# Designing an antibody Fv against a PemK/MazF family toxin

The target is a type II toxin-antitoxin system PemK/MazF family toxin from an unclassified Tychonema.

Target sequence: MTLNSKRGEIWLVQLDPTRGQEIQKTRPAVIISSEMLSSIPMRIIIPVAKWQPKFQNRPFMIPIQRTEENGLDTDSVGNILQIRSVASERFVKCLG

Starting Fv, with each chain numbered sequentially: VH: EVQLVESGGGLIQPGGSLRLSCAASGLTVSSVEMSWVRQAPGKGLEWVSVIYSRGRIFYADSVKGRFTISRDNSKNTLYLQMNSLRAEDTAVYYCARLGKKNHSWGQGTLVTVSS VL: DIQMTQSPSSLSASVGDRVTITCQASQDIDKYLNWYQQKPGKAPKLLIYDASSLYTGVPSRFSGSGSGTDFTFTISSLQPEDIATYYCQQDLTNSTTFGQGTRLEIK

The predicted pose of the binder on its target:
Amino acid sequence: MTLNSKRGEIWLVQLDPTRGQEIQKTRPAVIISSEMLSSIPMRIIIPVAKWQPKFQNRPFMIPIQRTEENGLDTDSVGNILQIRSVASERFVKCLG
Amino acid sequence: EVQLVESGGGLIQPGGSLRLSCAASGLTVSSVEMSWVRQAPGKGLEWVSVIYSRGRIFYADSVKGRFTISRDNSKNTLYLQMNSLRAEDTAVYYCARLGKKNHSWGQGTLVTVSS
Amino acid sequence: DIQMTQSPSSLSASVGDRVTITCQASQDIDKYLNWYQQKPGKAPKLLIYDASSLYTGVPSRFSGSGSGTDFTFTISSLQPEDIATYYCQQDLTNSTTFGQGTRLEIK
């Protein structure tokens, strides 16, 4: 399915199964780890959510501005409390 | 406003080749995802290919190995090179920007593959 | 490939009627389902994305709902200009697929 996803890209990622307060379902995420770690089929990601006023003073909600290149529909936030290492099999769709 | 104008369609025999062009204005083809979608006469829509701004490319299984999507940034034009054409490739071919914020389609160009 | 099946294949309704079209995916596609309108000889137009979000400029009589595998498209009060073929599309993967279409006519 996923072939060589790269640092800085945004993908739809299948996050289930999960436990507790972990973000669920298939959601956008930004890849923060290097693809240069060669044959290991794992990536570190930060899930992305739409920006909301309630996030503006939360230090773990990092702004991610929509651009034409990154495939986001609207200005968003990265939730660094939800940083996760995932298997490449979880990558469903490249957004940009 | 955005305009997408396809050209290059026509009648071709099985096994032949055609190159379709999509001239764009109001958007920059290298900065957005661009797709080809086709529709056989009287039938539904079938996605063919997409090229993303960073250059990632995907193809439908039915055309993989035979069709090549590309773009010429200096001409602001998207292309579809179609080789080894078959009767089932007969369709109107649309170029499209399938974005949810900004969505647009061309008028289409007809490709007929027949003996 | 994810298969998309629409029901019904065609229907006839009167101006003012509520019209409902359904779309079923062969696997869970979350909310990643779009609806299109296509008039004869014209390119498709996006109406609804992500199951229920209305595309810019689309009249509010159009709506969508559902998640997972079962999705519904509704026209709350049919207008004469709504004569068209309607398509659903899964947008979960880069290899997007469309339903076979539903032809809508006015009595």

None of these binders has been made or tested, so every structure and binding effect is a prediction.

## VH CDR2 and the VL loops

The first mutant, VH R56S with VL Y32I, is predicted to bind far more poorly than the starting design. VH R56 originally forms a salt bridge with target E9, hydrogen-bonds to the N4 backbone and lies against W11 and C94 (residues without a chain label are the target's). VL Y32 rests on L12 and T26 and hydrogen-bonds to the T26 backbone. With both shortened, no reliable pose emerges, and the blame can't be divided.

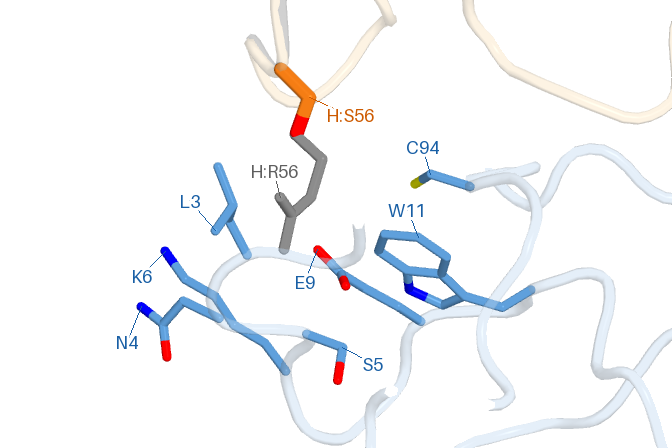
VH R56S, laid onto the earlier design's pose near target N4, E9, W11 and C94, with the old side chain gray, the new one orange and target residues blue. These views use one predicted model apiece and draw its polar contacts as dashes; the text follows the consensus of the predictions, so the two can differ.

Given VH S53W and VL N94T, the next mutant is expected to fall short of the starting design. The tryptophan gains packing and a backbone hydrogen bond at E69. The threonine pairs with the V92 backbone but gives up asparagine's packing on K93 and bond to the C94 backbone. VL D30 also loses its links to T26 and R27, so the losses may outweigh the gains.

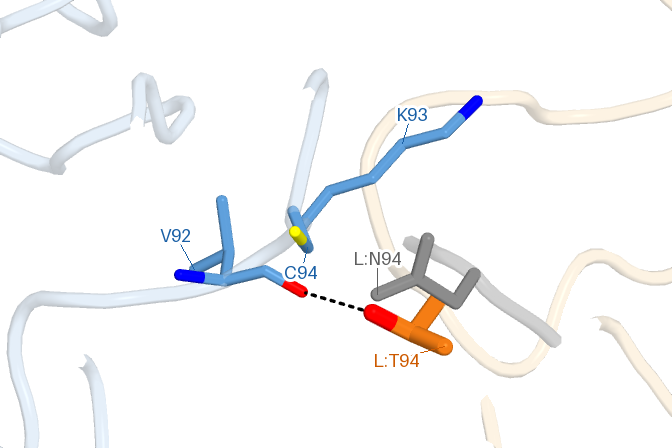
VL N94T beside target V92, K93 and C94.

With VL D30Q alone, predicted affinity drops sharply. The aspartate forms a salt bridge with R27 and a hydrogen bond to the T26 backbone, whereas the glutamine mutant has no dependable pose. A short, negative side chain seems important here.

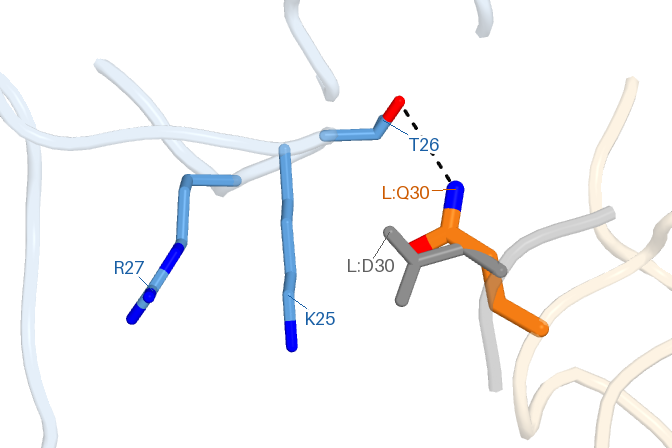
VL D30Q beside target K25, T26 and R27.

## The target's R66–D73 loop and T26 patch

VH S31R with VH G99R strengthens predicted binding, and this becomes the best design so far. Where glycine made no lasting contact, VH R99 hydrogen-bonds to the backbones of T67, E68 and L72 and lies against E68 and G71. Arginine suits exposed backbone carbonyls, which may offset the nearby positive R66. VH R31, like the serine, only grazes E68 and E69, and either edit could be contributing.

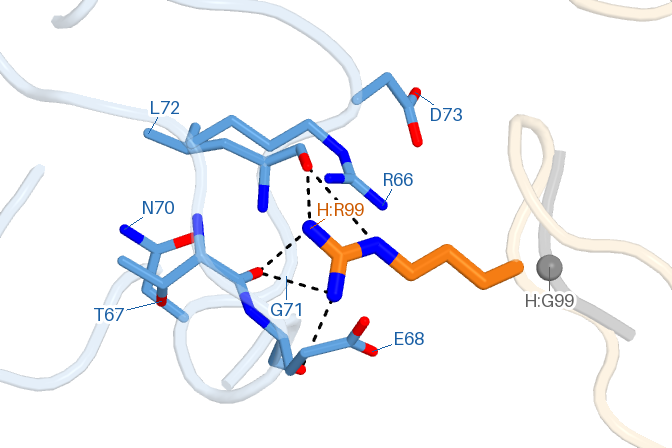
VH G99R along the target loop from R66 to D73.

The VH R97H, VL L92W mutant shows reduced binding in the model. Histidine loses the arginine's salt bridge with E68, along with its like-charge proximity to R66. Tryptophan adds L12 and Q14 to leucine's contacts with T26 and V92, but the broader packing doesn't rescue the pair.

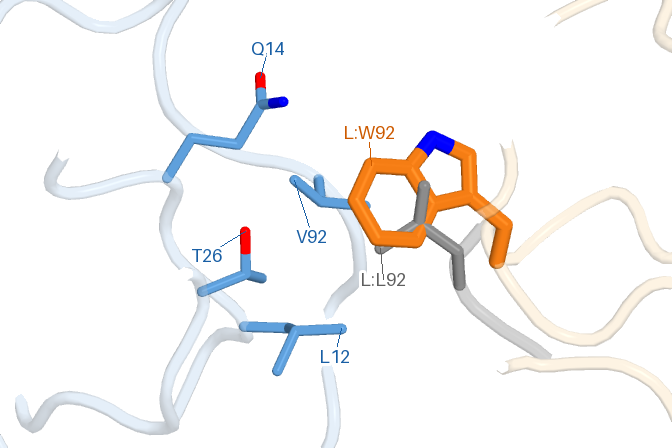
VL L92W among target L12, Q14, T26 and V92.

Combining VH R31S with VL Y32S is expected to bind far more weakly than the best design so far. No trustworthy pose remains. Since VH R31 hardly touches the target, removing the tyrosine from L12 and T26 is the likelier cause, though the pair can't establish that.

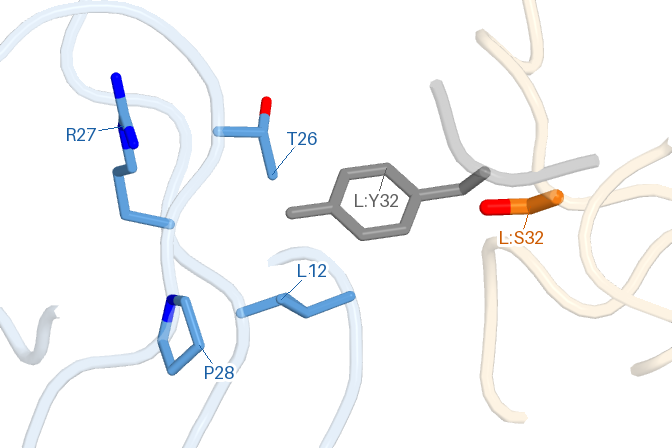
VL Y32S near target L12, T26, R27 and P28.

VL Y32L by itself also gives much poorer predicted binding. Leucine only brushes L12 and loses the packing and hydrogen bond at T26. VL D30 lets go of T26 and R27, and VL L92 leaves T26, suggesting that the tyrosine supports this whole patch.

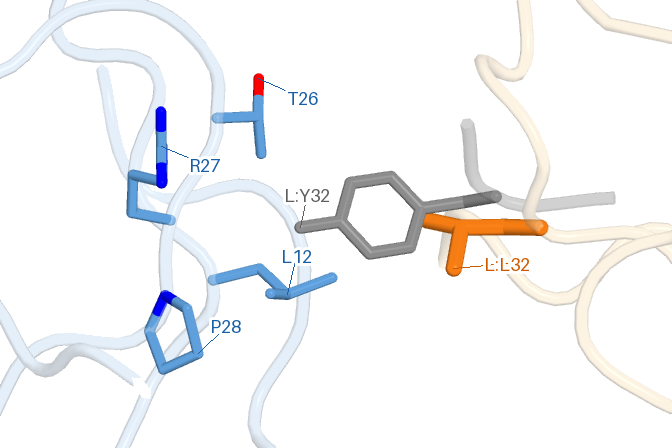
VL Y32L near target L12, T26, R27 and P28.

Given VH R97T, the mutant should roughly equal the best design so far, which stays in place. Threonine makes no lasting contact, so losing the E68 salt bridge may be balanced by removing a positive charge near R66. That casts some suspicion on VL L92W in the earlier pair, although histidine is never tested alone.

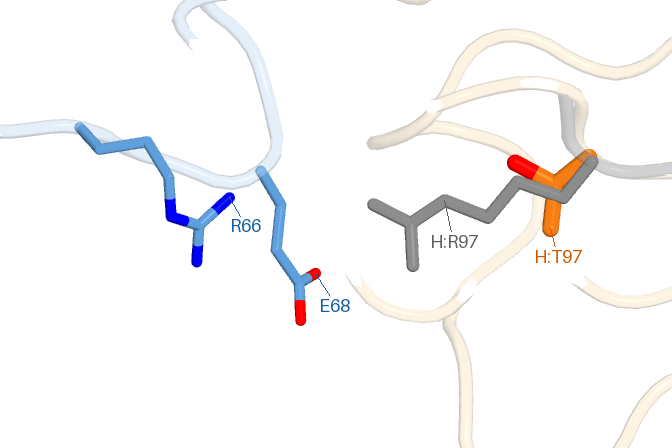
VH R97T near target R66 and E68.

For VH S53Y with VL Y32F, computed affinity is diminished. VH Y53 keeps the packing on E69 but loses the backbone hydrogen bond that serine makes in the best design so far. VL F32 still covers L12 and T26 but has no hydroxyl to bond with T26, and VL D30 again loses its contacts. The drop is milder than with leucine, hinting that the ring does part of the job.

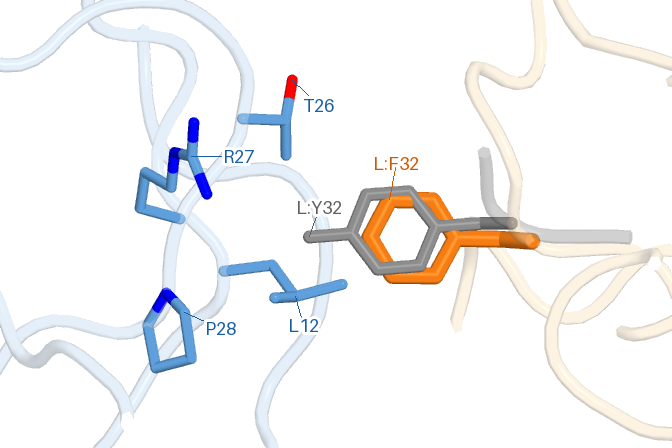
VL Y32F near target L12, T26, R27 and P28.

## VH CDR1 and the acidic E68–E69 pair

VH R31G weakens predicted binding. Both residues merely skim E68 and E69, and the mutant even gains bonds to E68 from VH R99 and VH N102, so contacts don't explain the result. Longer-range attraction to the glutamates may be lost, or glycine may loosen the loop.

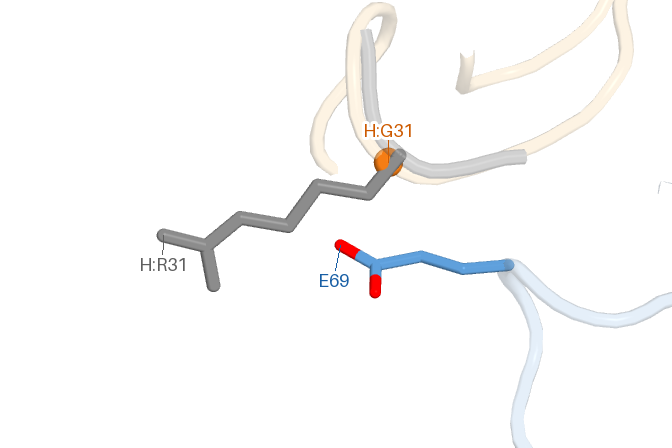
VH R31G near target E69.

The VH R31Y, VL L92F mutant likewise shows reduced modelled binding. The tyrosine makes little contact with E68 and E69 and carries no charge. Phenylalanine keeps V92 but trades T26 for L12, while VL D30 and VL Y32 lose their polar contacts there. Extra bulk may disturb this patch, though the two effects can't be separated.

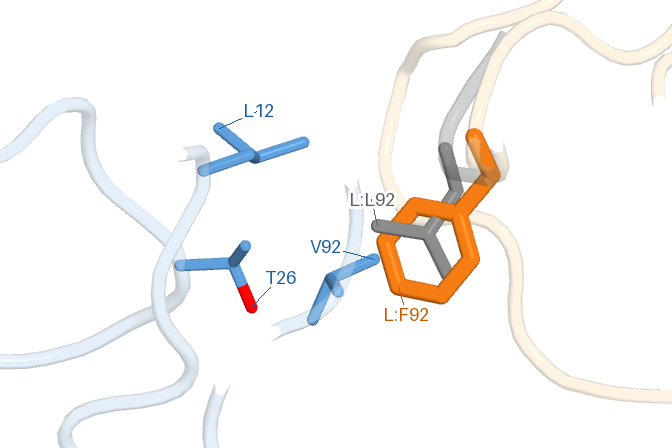
VL L92F among target L12, T26 and V92.

The VH R31K mutant is predicted to bind about as readily as the best design so far, and arginine stays. Lysine settles against E69, which arginine only grazed. Together with the glycine result, this suggests a preference for a long, positive side chain.

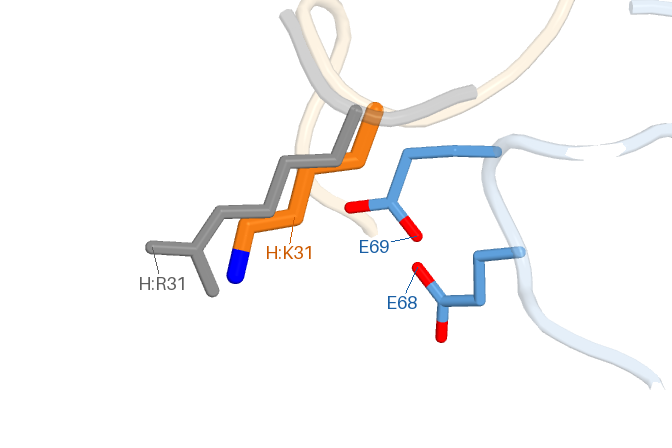
VH R31K near target E68 and E69.

## The target's C-terminal strand and its neighbors

Modelling VH Y52H suggests better binding, making it the best design so far. Histidine keeps the packing on C94 and L95, though this model lacks tyrosine's hydrogen bond to the C94 backbone. Meanwhile VH R56 gains a bond to the L3 backbone, and VL N94 pairs with the V92 backbone. The smaller ring may let its neighbors sit closer.

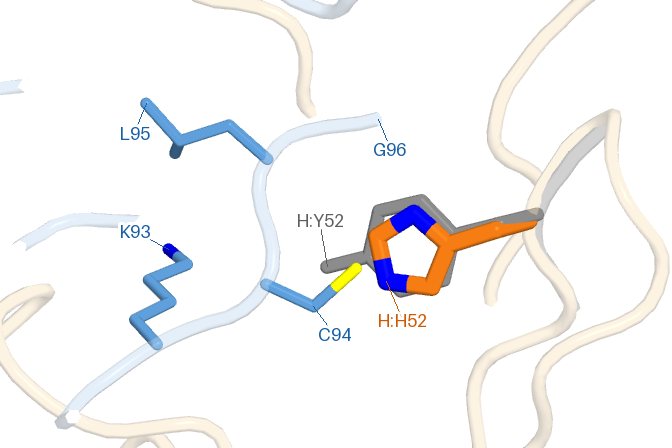
VH Y52H beside target K93, C94, L95 and G96.

With VH S53F and VL D91T, the mutant is expected to trail the best design so far. Phenylalanine touches E69 without serine's hydrogen bond. Threonine keeps the backbone bond to K93 but cannot replace aspartate's salt bridge with it. Packing on W11, C94 and L95 also thins, and either edit could be responsible.

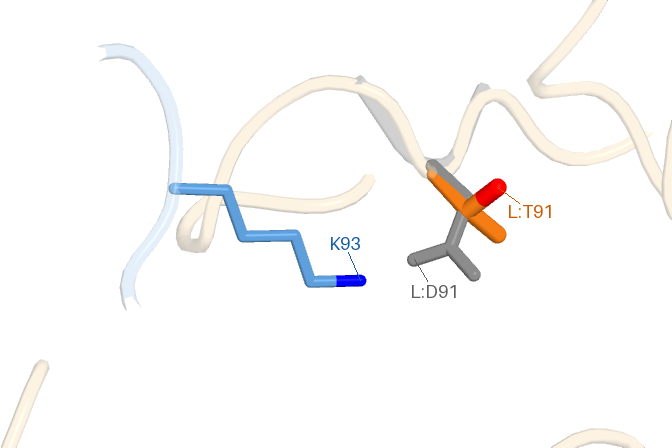
VL D91T beside target K93.

Predicted affinity improves with VH R56K and VH K100N, and both carry forward in the best design so far. VH K56 loses the bond to L3 but retains arginine's contacts with N4, E9, W11 and C94. VH N100 adds a hydrogen bond to D73, which the lysine only leaned against. That bond is a plausible source of the gain, but neither edit is tested alone.

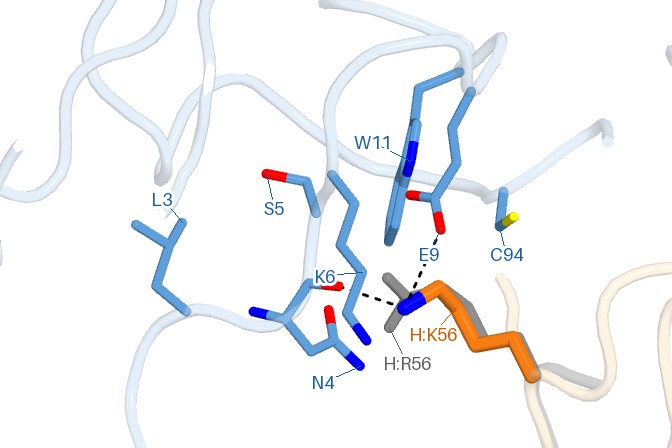
VH R56K among target N4, E9, W11 and C94.

## VH CDR3 around R66 and D73

VH R99G with VH N102E leaves predicted binding about unchanged and isn't kept. Glycine gives up the bonds to the T67, E68 and L72 backbones. Glutamate turns asparagine's hydrogen bond with R66 into a salt bridge, though it sits near the like-charged E68. The edits may offset each other, or VH R99 may matter less than its contacts suggest.

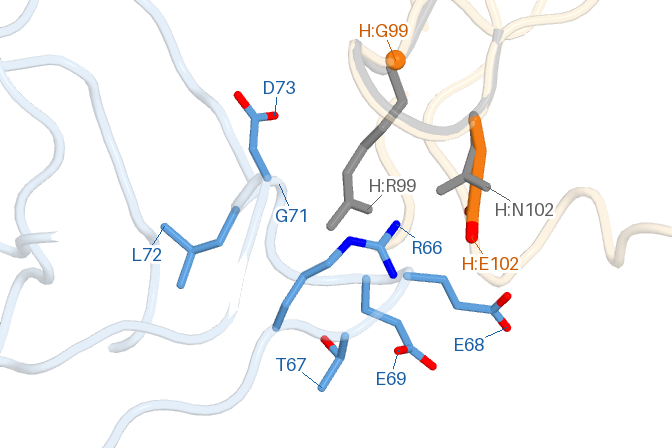
VH R99G and VH N102E along the target loop from R66 to D73.

The VH R99W, VL T93L mutant shows poorer computed binding. Tryptophan lies across R66, T67, E68 and G71 but keeps only the L72 hydrogen bond, and the bonds from VH N100 to D73 and VH N102 to R66 disappear. Leucine packs against V92, which threonine only brushed. Trading polar bonds for bulk looks unhelpful, though neither edit is isolated.

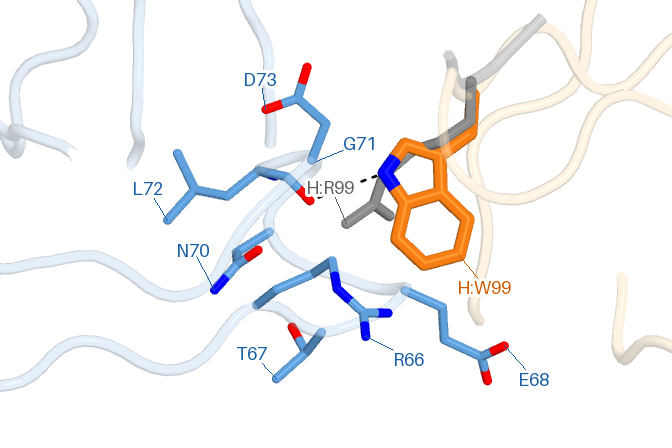
VH R99W along the target loop from R66 to D73.

The VH K101R, VH N102D mutant is predicted to associate about as readily as the best design so far and isn't kept. Arginine rests on D73, which lysine hardly reached, and aspartate replaces the hydrogen bond to R66 with a salt bridge. At an exposed site, the cost of shedding water may cancel such gains.

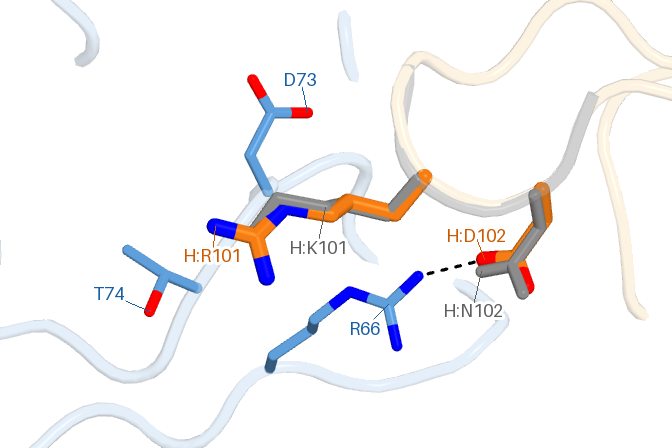
VH K101R and VH N102D near target R66, D73 and T74.

## What this target wants

The overall best design carries VH S31R, Y52H, R56K, G99R and K100N, with VL unchanged. It is predicted to bind far better than the start, in a confidently modelled pose.

Final sequence: VH: EVQLVESGGGLIQPGGSLRLSCAASGLTVSRVEMSWVRQAPGKGLEWVSVIHSRGKIFYADSVKGRFTISRDNSKNTLYLQMNSLRAEDTAVYYCARLRNKNHSWGQGTLVTVSS VL: DIQMTQSPSSLSASVGDRVTITCQASQDIDKYLNWYQQKPGKAPKLLIYDASSLYTGVPSRFSGSGSGTDFTFTISSLQPEDIATYYCQQDLTNSTTFGQGTRLEIK

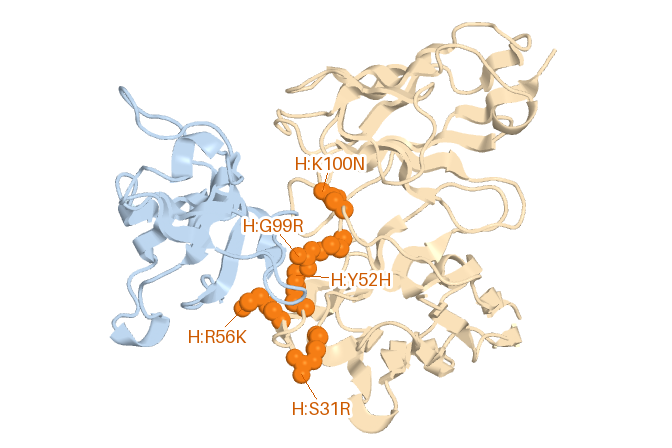
The final complex, with the target pale blue, the binder pale orange and side chains that differ from the start as orange spheres.

The predictions most clearly favor keeping VL D30, an acid facing R27, and VL Y32, whose ring and hydroxyl engage the L12–T26 patch. They also lean toward keeping VL D91 paired with K93, VL L92 on T26 and V92, and VL N94 along the V92–C94 strand, although those are only changed in pairs.

In VH, they favor histidine at 52, which in the final model both packs on C94 and L95 and bonds to the C94 backbone. A long, positive side chain suits VH 56, between E9 and W11, and VH 31, where the final arginine forms a salt bridge with E69. The R66–D73 loop appears to suit hydrogen-bonding partners such as VH R99, N100 and N102, while VH 97 tolerates threonine.

The predictions argue against disturbing VL D30 or VL Y32, or putting glycine at VH 31. Every mutant with a new aromatic at VH 53, VH 99 or VL 92 also fares worse, though always alongside a second edit.